A phenylalanine on a short loop, between a leucine and a cysteine, was the most distinctive residue of this site, flanked by a largely charged strand and a helix. The target was a UPF0033 domain-containing protein from unclassified Candidatus Rokubacteria, and the binder an antibody Fv. All structures and outcomes here came from computation, not measurement.

Target: MPVMADRKIDCVGLFCPVPILRVRDALRHMQPGQVLEMVSDDPAAPADMQSWAARSGHELVASDRHGPVFRFVVRKSR

Starting design: VH: EVKLEESGGGLVQPGGSMKLSCVASGFSISNRYMNWVRQSPEKGLDWVAEINSNSNVVVTHYAESVKGRFTISRDDSKNSVYLQMNNLRPEDTGIYYCTPLSYPGQYWGQGTLVTVSA VL: DVVMTQTPLSLPVSLGDQASISCRSSQSLLYENGSNSLHWFLQKPGQSPKLLIYKVSNLASGVPERFSGSGSGTDFTLKISRVEAEDLGVYFCSQTLQLHPTFGGGTKLEIK

A model of the two together, with the target as the first chain:
């Protein structure tokens, strides 16, 4: 089920940890409850995003794969 | 068919101003961070400026050497990125590339030459 | 910023030679997931830089197997097993451990 995002960022072709740094940067300028979608083709991204979400306290709403591309949906908690 | 075309470079005297343009084709810049990177024989490659993806909040970052003098901007309806350069110095001389700094091929244009010389 | 130092600055070779290029970073490029955020680019004459190797040892699409990368932490090496004419140009290492990359000064691979 697609989750409608308030912002989307494209991190295809970016290597760890840059996709996570971009997510942090984007969330800094969003309001609690808002949703960010990020896509990445780095094979490390799913594990990195789960670890980061656990540490940051933001909600990883979706983590799925579309071919070589991973899609993440993050809700800003605070 | 992915292409980035930089333009607007040329010869300028120290203290002068110049605006660079970059037009992307074959992909959309709307969800991407866009960057300027420059290359000179003496300094090699160095990152210059970044602008966030299209949103209500514009976020920019600059290399310390250009803060206060350069301004990056974007116009997603034209699939374009710009760099306004003021108070130019000889050390700003180089080939300026526009790029999202991402795969495939790390989409880089051919660059536009900026020469700052008396 | 992370300083990237390449050696040699110029590497004259004959076609068919093995070539080796070194890159050293001022701090470890090891990320918490165990990977190193070190990449190599090739800039052929009159062209912009193109990605050659990412995360130390992974060949970018279309890059021939004669290229290889190795290293960890602060010391990294690019090797070409048998240099061909199409390999000539300037090689750069780059780090992306930080949000904005820094680049090595380049190594020019050229014919003797």
């Amino acid at each position: 089920m697609p989750v409608m995002a308030d912002r989307k960022i494209d991190c295809v072709g970016l290597f760890c940890p840059v996709p996570i740094l971009r997510v942090r940067d984007a969330l800094r300028h969003m309001q609690p409850g808002q949703v960010l979608e990020m896509v990445s083709d780095d094979p490390a991204a799913p594990a990195d995003m789960q670890s980061w979400a656990a540490r940051s306290g933001h909600e990883l709403v979706a983590s799925d794969r579309h071919g070589p591309v991973f899609r993440f949906v993050v809700r800003k908690s605070r | 068919e992915v292409k980035l075309e930089e333009s607007g470079g040329g010869l300028v005297q120290p203290g002068g101003s110049m605006k660079l343009s970059c037009v992307a084709s074959g992909f959309s810049i709307s969800n991407r961070y866009m960057n300027w990177v420059r290359q000179s024989p003496e300094k090699g490659l160095d990152w210059v400026a970044e602008i966030n993806s299209n949103s209500n909040v514009v976020v920019t970052h600059y290399a310390e050497s250009v803060k206060g003098r350069f301004t990056i901007s974007r116009d997603d309806s034209k699939n374009s990125v710009y760099l306004q350069m003021n108070n130019l110095r000889p050390e700003d001389t180089g080939i300026y590339y526009c790029t999202p700094l991402s795969y495939p091929g790390q989409y880089w244009g051919q660059g536009t030459l900026v020469t700052v010389s008396a | 910023d992370v300083v990237m130092t390449q050696t040699p600055l110029s590497l004259p070779v004959s076609l068919g030679d093995q070539a080796s290029i070194s890159c050293r970073s001022s701090q470890s490029l090891l990320y918490e997931n165990g990977s190193n955020s070190l990449h190599w680019f090739l800039q052929k004459p009159g062209q912009s830089p193109k990605l050659l190797i990412y995360k130390v040892s992974n060949l970018a699409s279309g890059v021939p197997e004669r290229f290889s990368g190795s290293g960890s932490g602060t010391d990294f090496t690019l090797k070409i097993s048998r240099v061909e004419a199409e390999d000539l140009g300037v090689y750069f290492c780059s780090q992306t451990l930080q949000l904005h990359p820094t680049f090595g000064g380049g190594t020019k691979l050229e014919i003797k």

Numbering is sequential along each chain rather than by an antibody scheme. Binder residues are marked VH or VL; unmarked residues are the target's. Initially, VL surrounded F15 and reached P17 and L21, while VH met D10, G13, R22 and H29. Each variant was built on, and compared with, the best design so far, the incumbent.

## Variant 1

Relative to the incumbent, VH Y33W+E50Q+P100I made a far poorer predicted binder. No reliable binding mode emerged. VH Y33 had lain against I9 and R22, and VH E50 had formed a salt bridge with R22, so a larger ring and a neutralized carboxylate may both have disturbed that arginine. VH P100 had made no consistent contact.

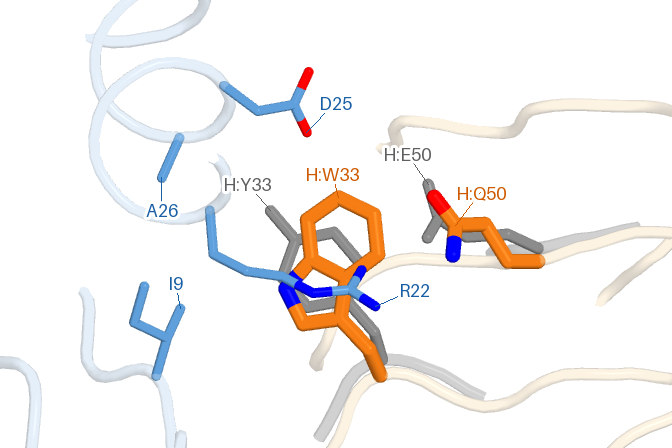
VH Y33W+E50Q overlaid on the earlier pose near I9, R22 and D25, with old side chains gray, new ones orange and target residues blue. Here and below, any dashes link polar atoms that lie close in one sampled model; the description keeps to bonds found in a majority of the models.

## Variant 2

With VH N31R+Y103K, predicted affinity stayed put, as did the incumbent. Both positions kept their backbone hydrogen bonds, to D10 and G13 respectively, which need no particular side chain. VH K103 added contact with F15 and a salt bridge to D41, while VH R31 brought its positive charge against K8. The effects may have cancelled.

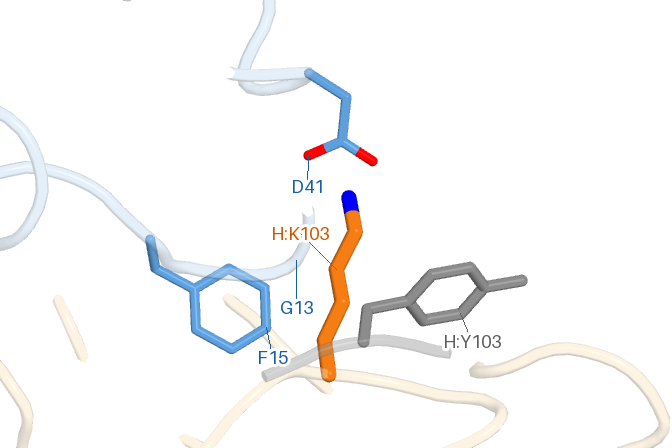
VH Y103K with G13, F15 and D41.

## Variant 3

Set against the incumbent, VH Y33V+L101A was predicted to bind far more weakly. The Fv could not be placed convincingly. Valine probably lacked the reach of VH Y33 toward I9 and R22, whereas VH L101 had only grazed L14.

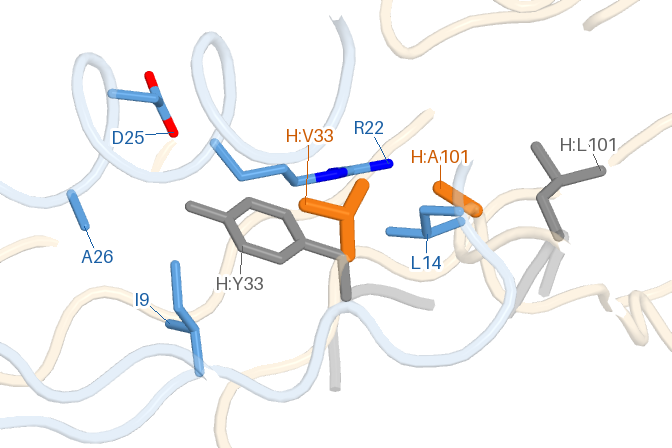
VH Y33V+L101A overlaid on the earlier pose near I9, L14 and R22.

## Variant 4

For VH E50K+Q106E with VL S35Y, predicted affinity was far lower than the incumbent's. The complex was left uncertain. Lysine at VH 50 would face R22 with like charge, a plausible cause, though VL 35 also became bulky where serine had brushed C16. VH Q106 had no regular target partner.

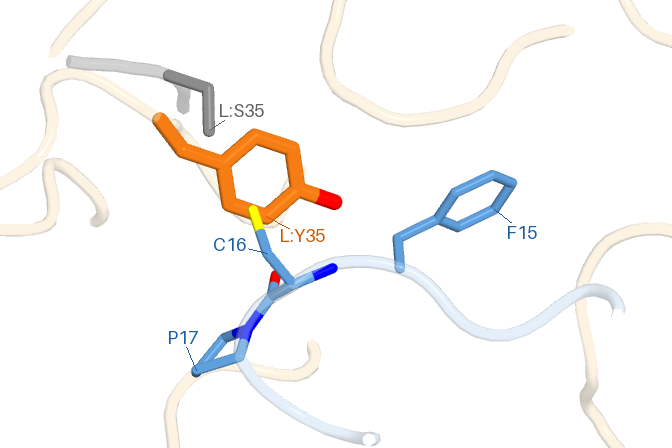
VL S35Y overlaid on the earlier pose near F15, C16 and P17.

## Variant 5

VH N31L+Y33R with VL Y54H engaged the modelled target far less strongly than the incumbent did. No dependable pose remained. Arginine at VH 33 would put positive charge beside R22, and histidine offered F15 a smaller, more polar ring than the framework residue VL Y54 had.

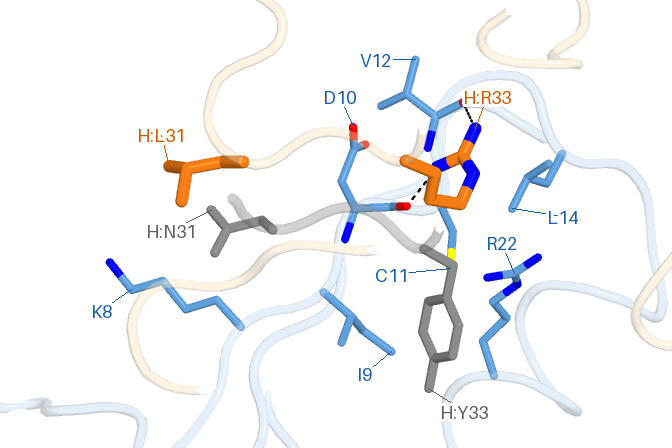
VH Y33R+N31L with I9, D10 and R22.

## Variant 6

VH Y33F with VL Y31I made a much poorer predicted binder than the incumbent. Its placement was unresolved. VH 33 lost only a hydroxyl, but VL 31 lost the ring that had covered C16 and P17. Aromatic faces stack well on proline, so the VL mutation could have mattered as much or more.

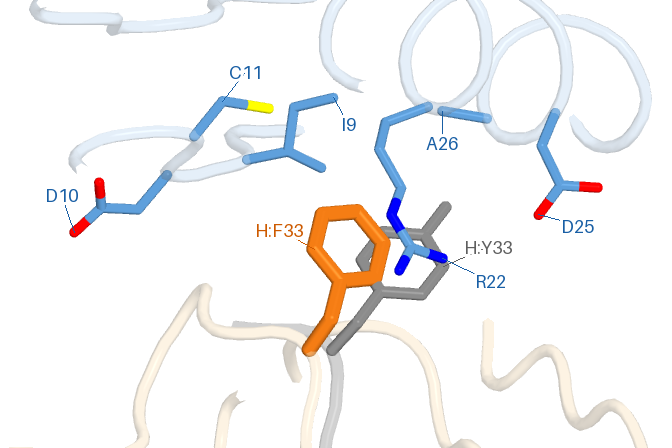
VH Y33F with I9, R22 and D25.

## Variant 7

With VH R32Y+Y33N, predicted affinity fell sharply. No trustworthy complex formed. These CDR-H1 mutations removed both the VH R32 salt bridge to D10 and the ring against I9 and R22; a tyrosine one position earlier apparently replaced neither.

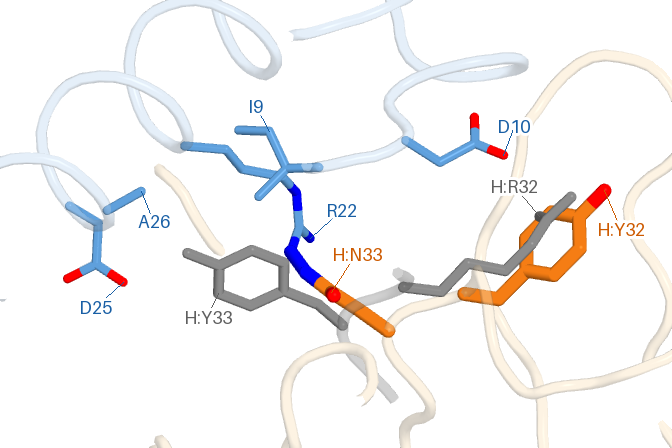
VH R32Y+Y33N with I9, D10 and R22.

## Variant 8

Against the incumbent, VH Y103I with VL S37T was predicted to bind tighter, and both mutations were carried forward. The contacts did not explain the gain. VH 103 lost its backbone hydrogen bond to G13 and merely skimmed it, VL 37 traded a hydrogen bond to the C16 backbone for light contact with C16 and P17, and the VH E50 salt bridge to R22 dropped out.

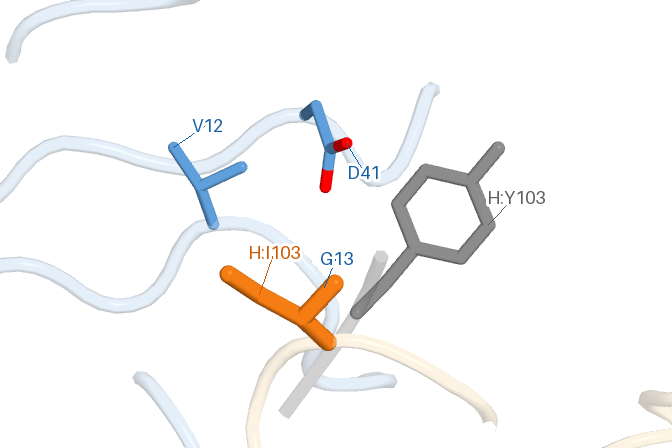
VH Y103I with V12, G13 and D41.

## Variant 9

For VH N54T with VL T37Y, predicted affinity was far below the new incumbent's. The binding mode became uncertain. VH N54 had made no lasting contact, so suspicion fell on VL 37, where tyrosine may have been too large for the space beside C16 and P17.

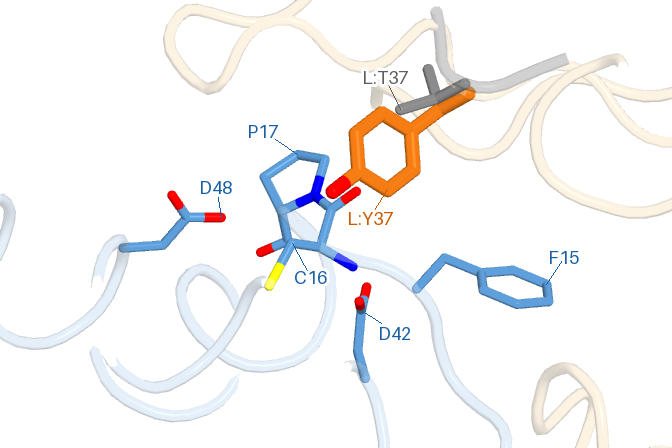
VL T37Y overlaid on the earlier pose near F15, C16 and P17.

## Variant 10

VH S102Y with VL Y31K+Y54F was predicted to engage the target much less strongly than the incumbent. No credible pose survived. VH S102 had hydrogen-bonded to the V12 backbone and rested on L14, a close approach probably hard for tyrosine. VL also lost its ring over P17 and a hydroxyl near F15.

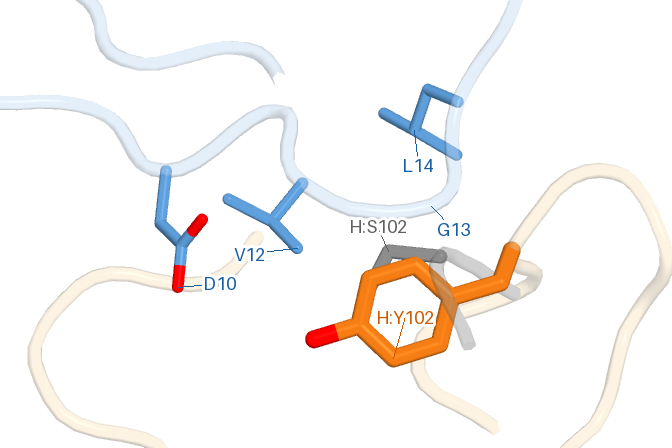
VH S102Y with V12, G13 and L14.

## Variant 11

Relative to the incumbent, VH I103T with VL Y31M gave a far poorer predicted binder. The Fv found no settled position. VH I103 had only skimmed G13, and tyrosine and lysine had both been accommodated there, so losing the flat VL Y31 ring over C16 and P17 seemed the likelier cause.

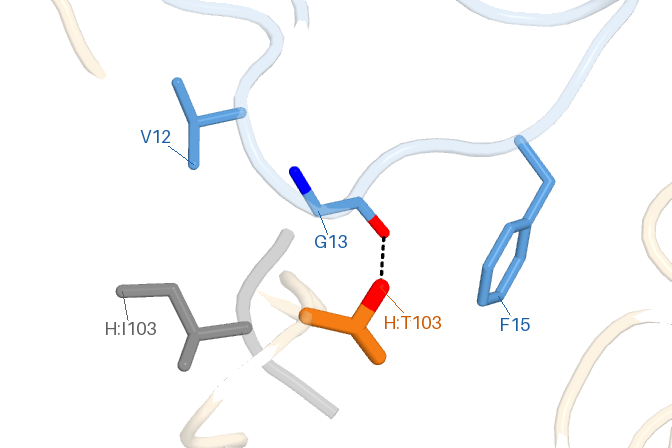
VH I103T with V12, G13 and F15.

## Variant 12

With VH R32L and VL Q98F, expected affinity dropped steeply. The pose could not be trusted. Leucine could not keep the VH R32 salt bridge to D10, and phenylalanine may have crowded V18 and L21, which VL Q98 had touched lightly.

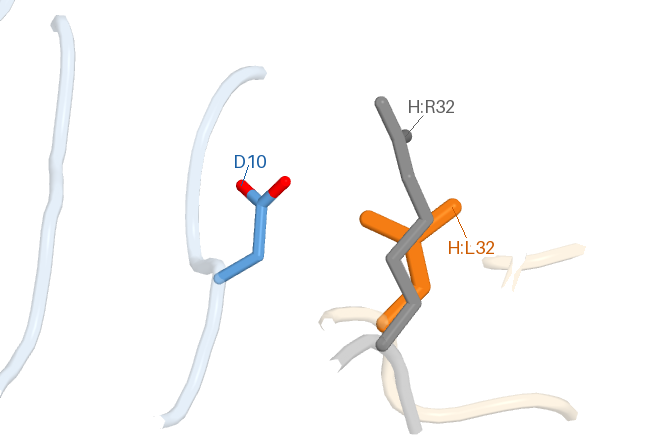
VH R32L overlaid on the earlier pose near D10.

## Variant 13

Compared with the incumbent, VH N31G with VL E32F+Y54L was predicted to bind far more weakly. No clear complex resulted. The mutations removed the VH N31 side chain beside K8, the VL E32 salt bridge to R55 and the VL Y54 ring against F15; their effects could not be separated.

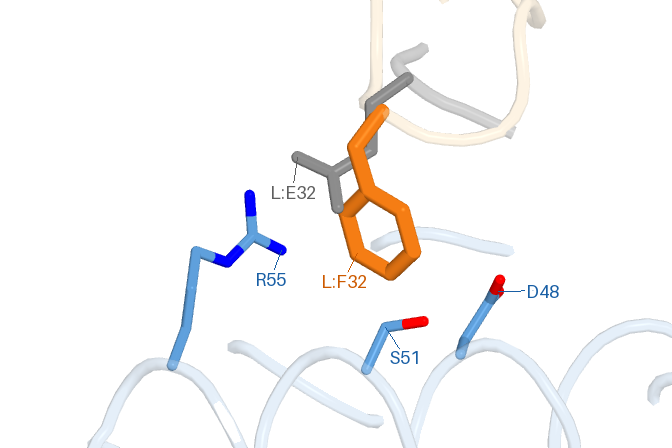
VL E32F with D48, S51 and R55.

## Variant 14

For VH N31V with VL Y31V+N33H, predicted affinity was much lower than the incumbent's. Placement was unreliable. Valine probably covered C16 and P17 poorly, and histidine may not have reproduced the VL N33 hydrogen bond to D48. VH N31 had touched K8 and bonded to D10 through its backbone.

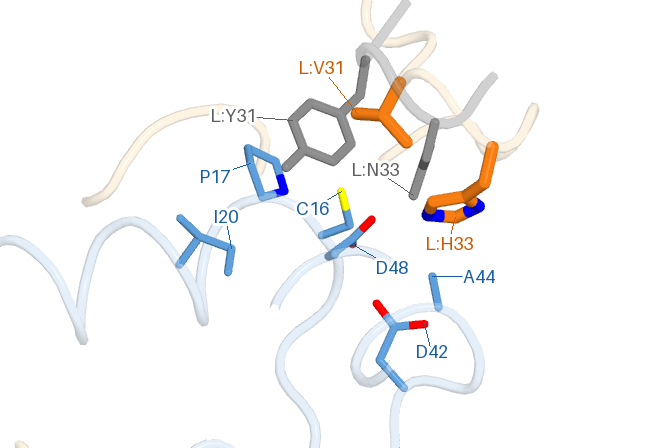
VL Y31V+N33H with C16, P17 and D48.

## Variant 15

VH N35Q+S102L+P104F engaged the modelled target less strongly than the incumbent did. VH L102 lost the serine's hold on V12 and L14, perhaps the main cost. VH 35 still grazed R22, VH F104 reached F15 as well as G13, VH Y33 swapped I9 for D25, and VH E50 regained R22, but the gains did not compensate.

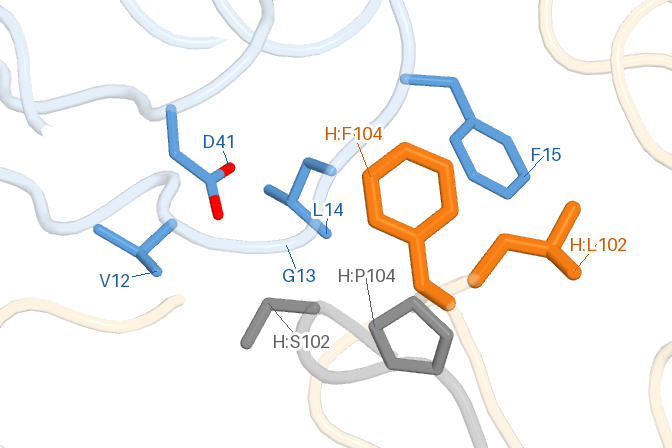
VH S102L+P104F with V12, G13, L14 and F15.

## Variant 16

VH V59Q+S102F made a far poorer predicted binder than the incumbent. This was despite new hydrogen bonds from VH Q59 to R7, D25 and H29, where valine had simply rested on H29. VH F102 lost the V12 hydrogen bond and L14 contact and only brushed G13 and F15, again suggesting that bulk suited this position poorly.

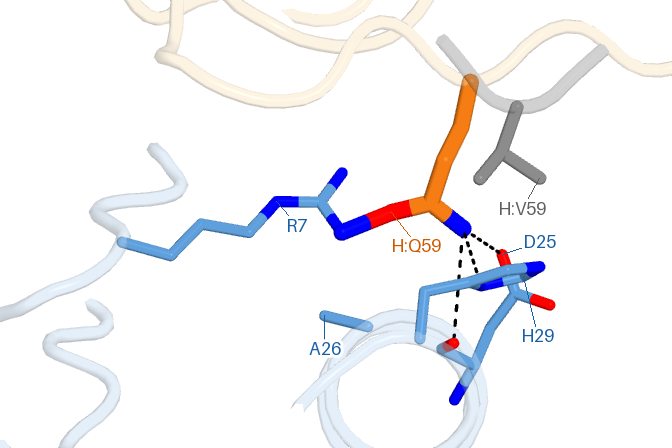
VH V59Q with R7, D25 and H29.

## Variant 17

With VH S55T+L101T and VL E32K, predicted affinity rose greatly, and all three were kept. VH T55 gained contact with R7, and VH T101 settled against G13 and L14, where leucine had only grazed L14. VH Y33 exchanged I9 for a hydrogen bond to D25, VH N31 reached I9, and VH S53 lost its bond to the K8 backbone. VL K32 replaced a salt bridge to R55 with like charge, so better VH packing may have outweighed a cost, though no mutation was tested alone.

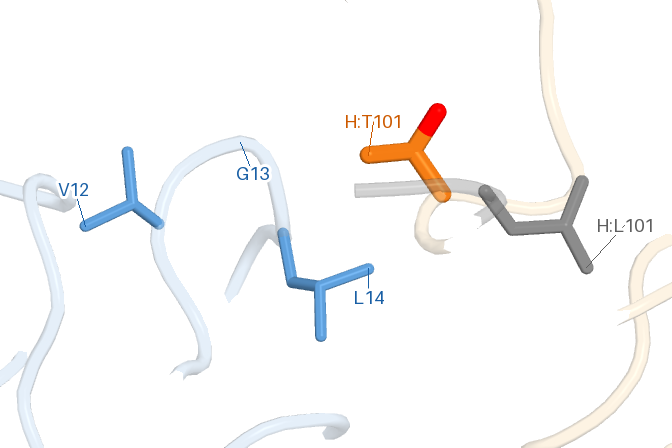
VH L101T with V12, G13 and L14.

## What the target wanted

The last variant was the best overall, predicted to bind far better than the start, with a confidently modelled interface. It carried VH S55T+L101T+Y103I and VL E32K+S37T.

Its sequence: VH: EVKLEESGGGLVQPGGSMKLSCVASGFSISNRYMNWVRQSPEKGLDWVAEINSNTNVVVTHYAESVKGRFTISRDDSKNSVYLQMNNLRPEDTGIYYCTPTSIPGQYWGQGTLVTVSA VL: DVVMTQTPLSLPVSLGDQASISCRSSQSLLYKNGSNTLHWFLQKPGQSPKLLIYKVSNLASGVPERFSGSGSGTDFTLKISRVEAEDLGVYFCSQTLQLHPTFGGGTKLEIK

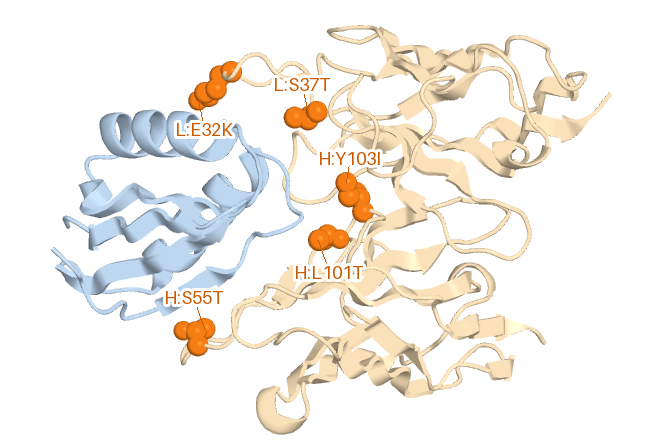
The final complex, target pale blue and binder pale orange, with side chains that differ from the start as orange spheres.

The predictions favored tyrosines at VH 33, against R22 and D25, and at VL 31, over C16 and P17. Every variant replacing either fared far worse, though always with other mutations present. F15 was enclosed by VL H39, Y54 and K55 and by VH I103, while VL L99 and VH V57 and V59 supplied nonpolar contact along the helix.

Complementary charge was favored at VH R32 for D10, VH E50 for R22 and VL K55 for D42, but the salt bridge to R55 was dispensable. Compact side chains appeared to suit the rest: threonine at VH 55, VH 101 and VL 37, and serine at VH 102. The predictions argued against bulk at VH 102 or VL 37, positive charge facing R22, and replacing the tyrosine beside F15.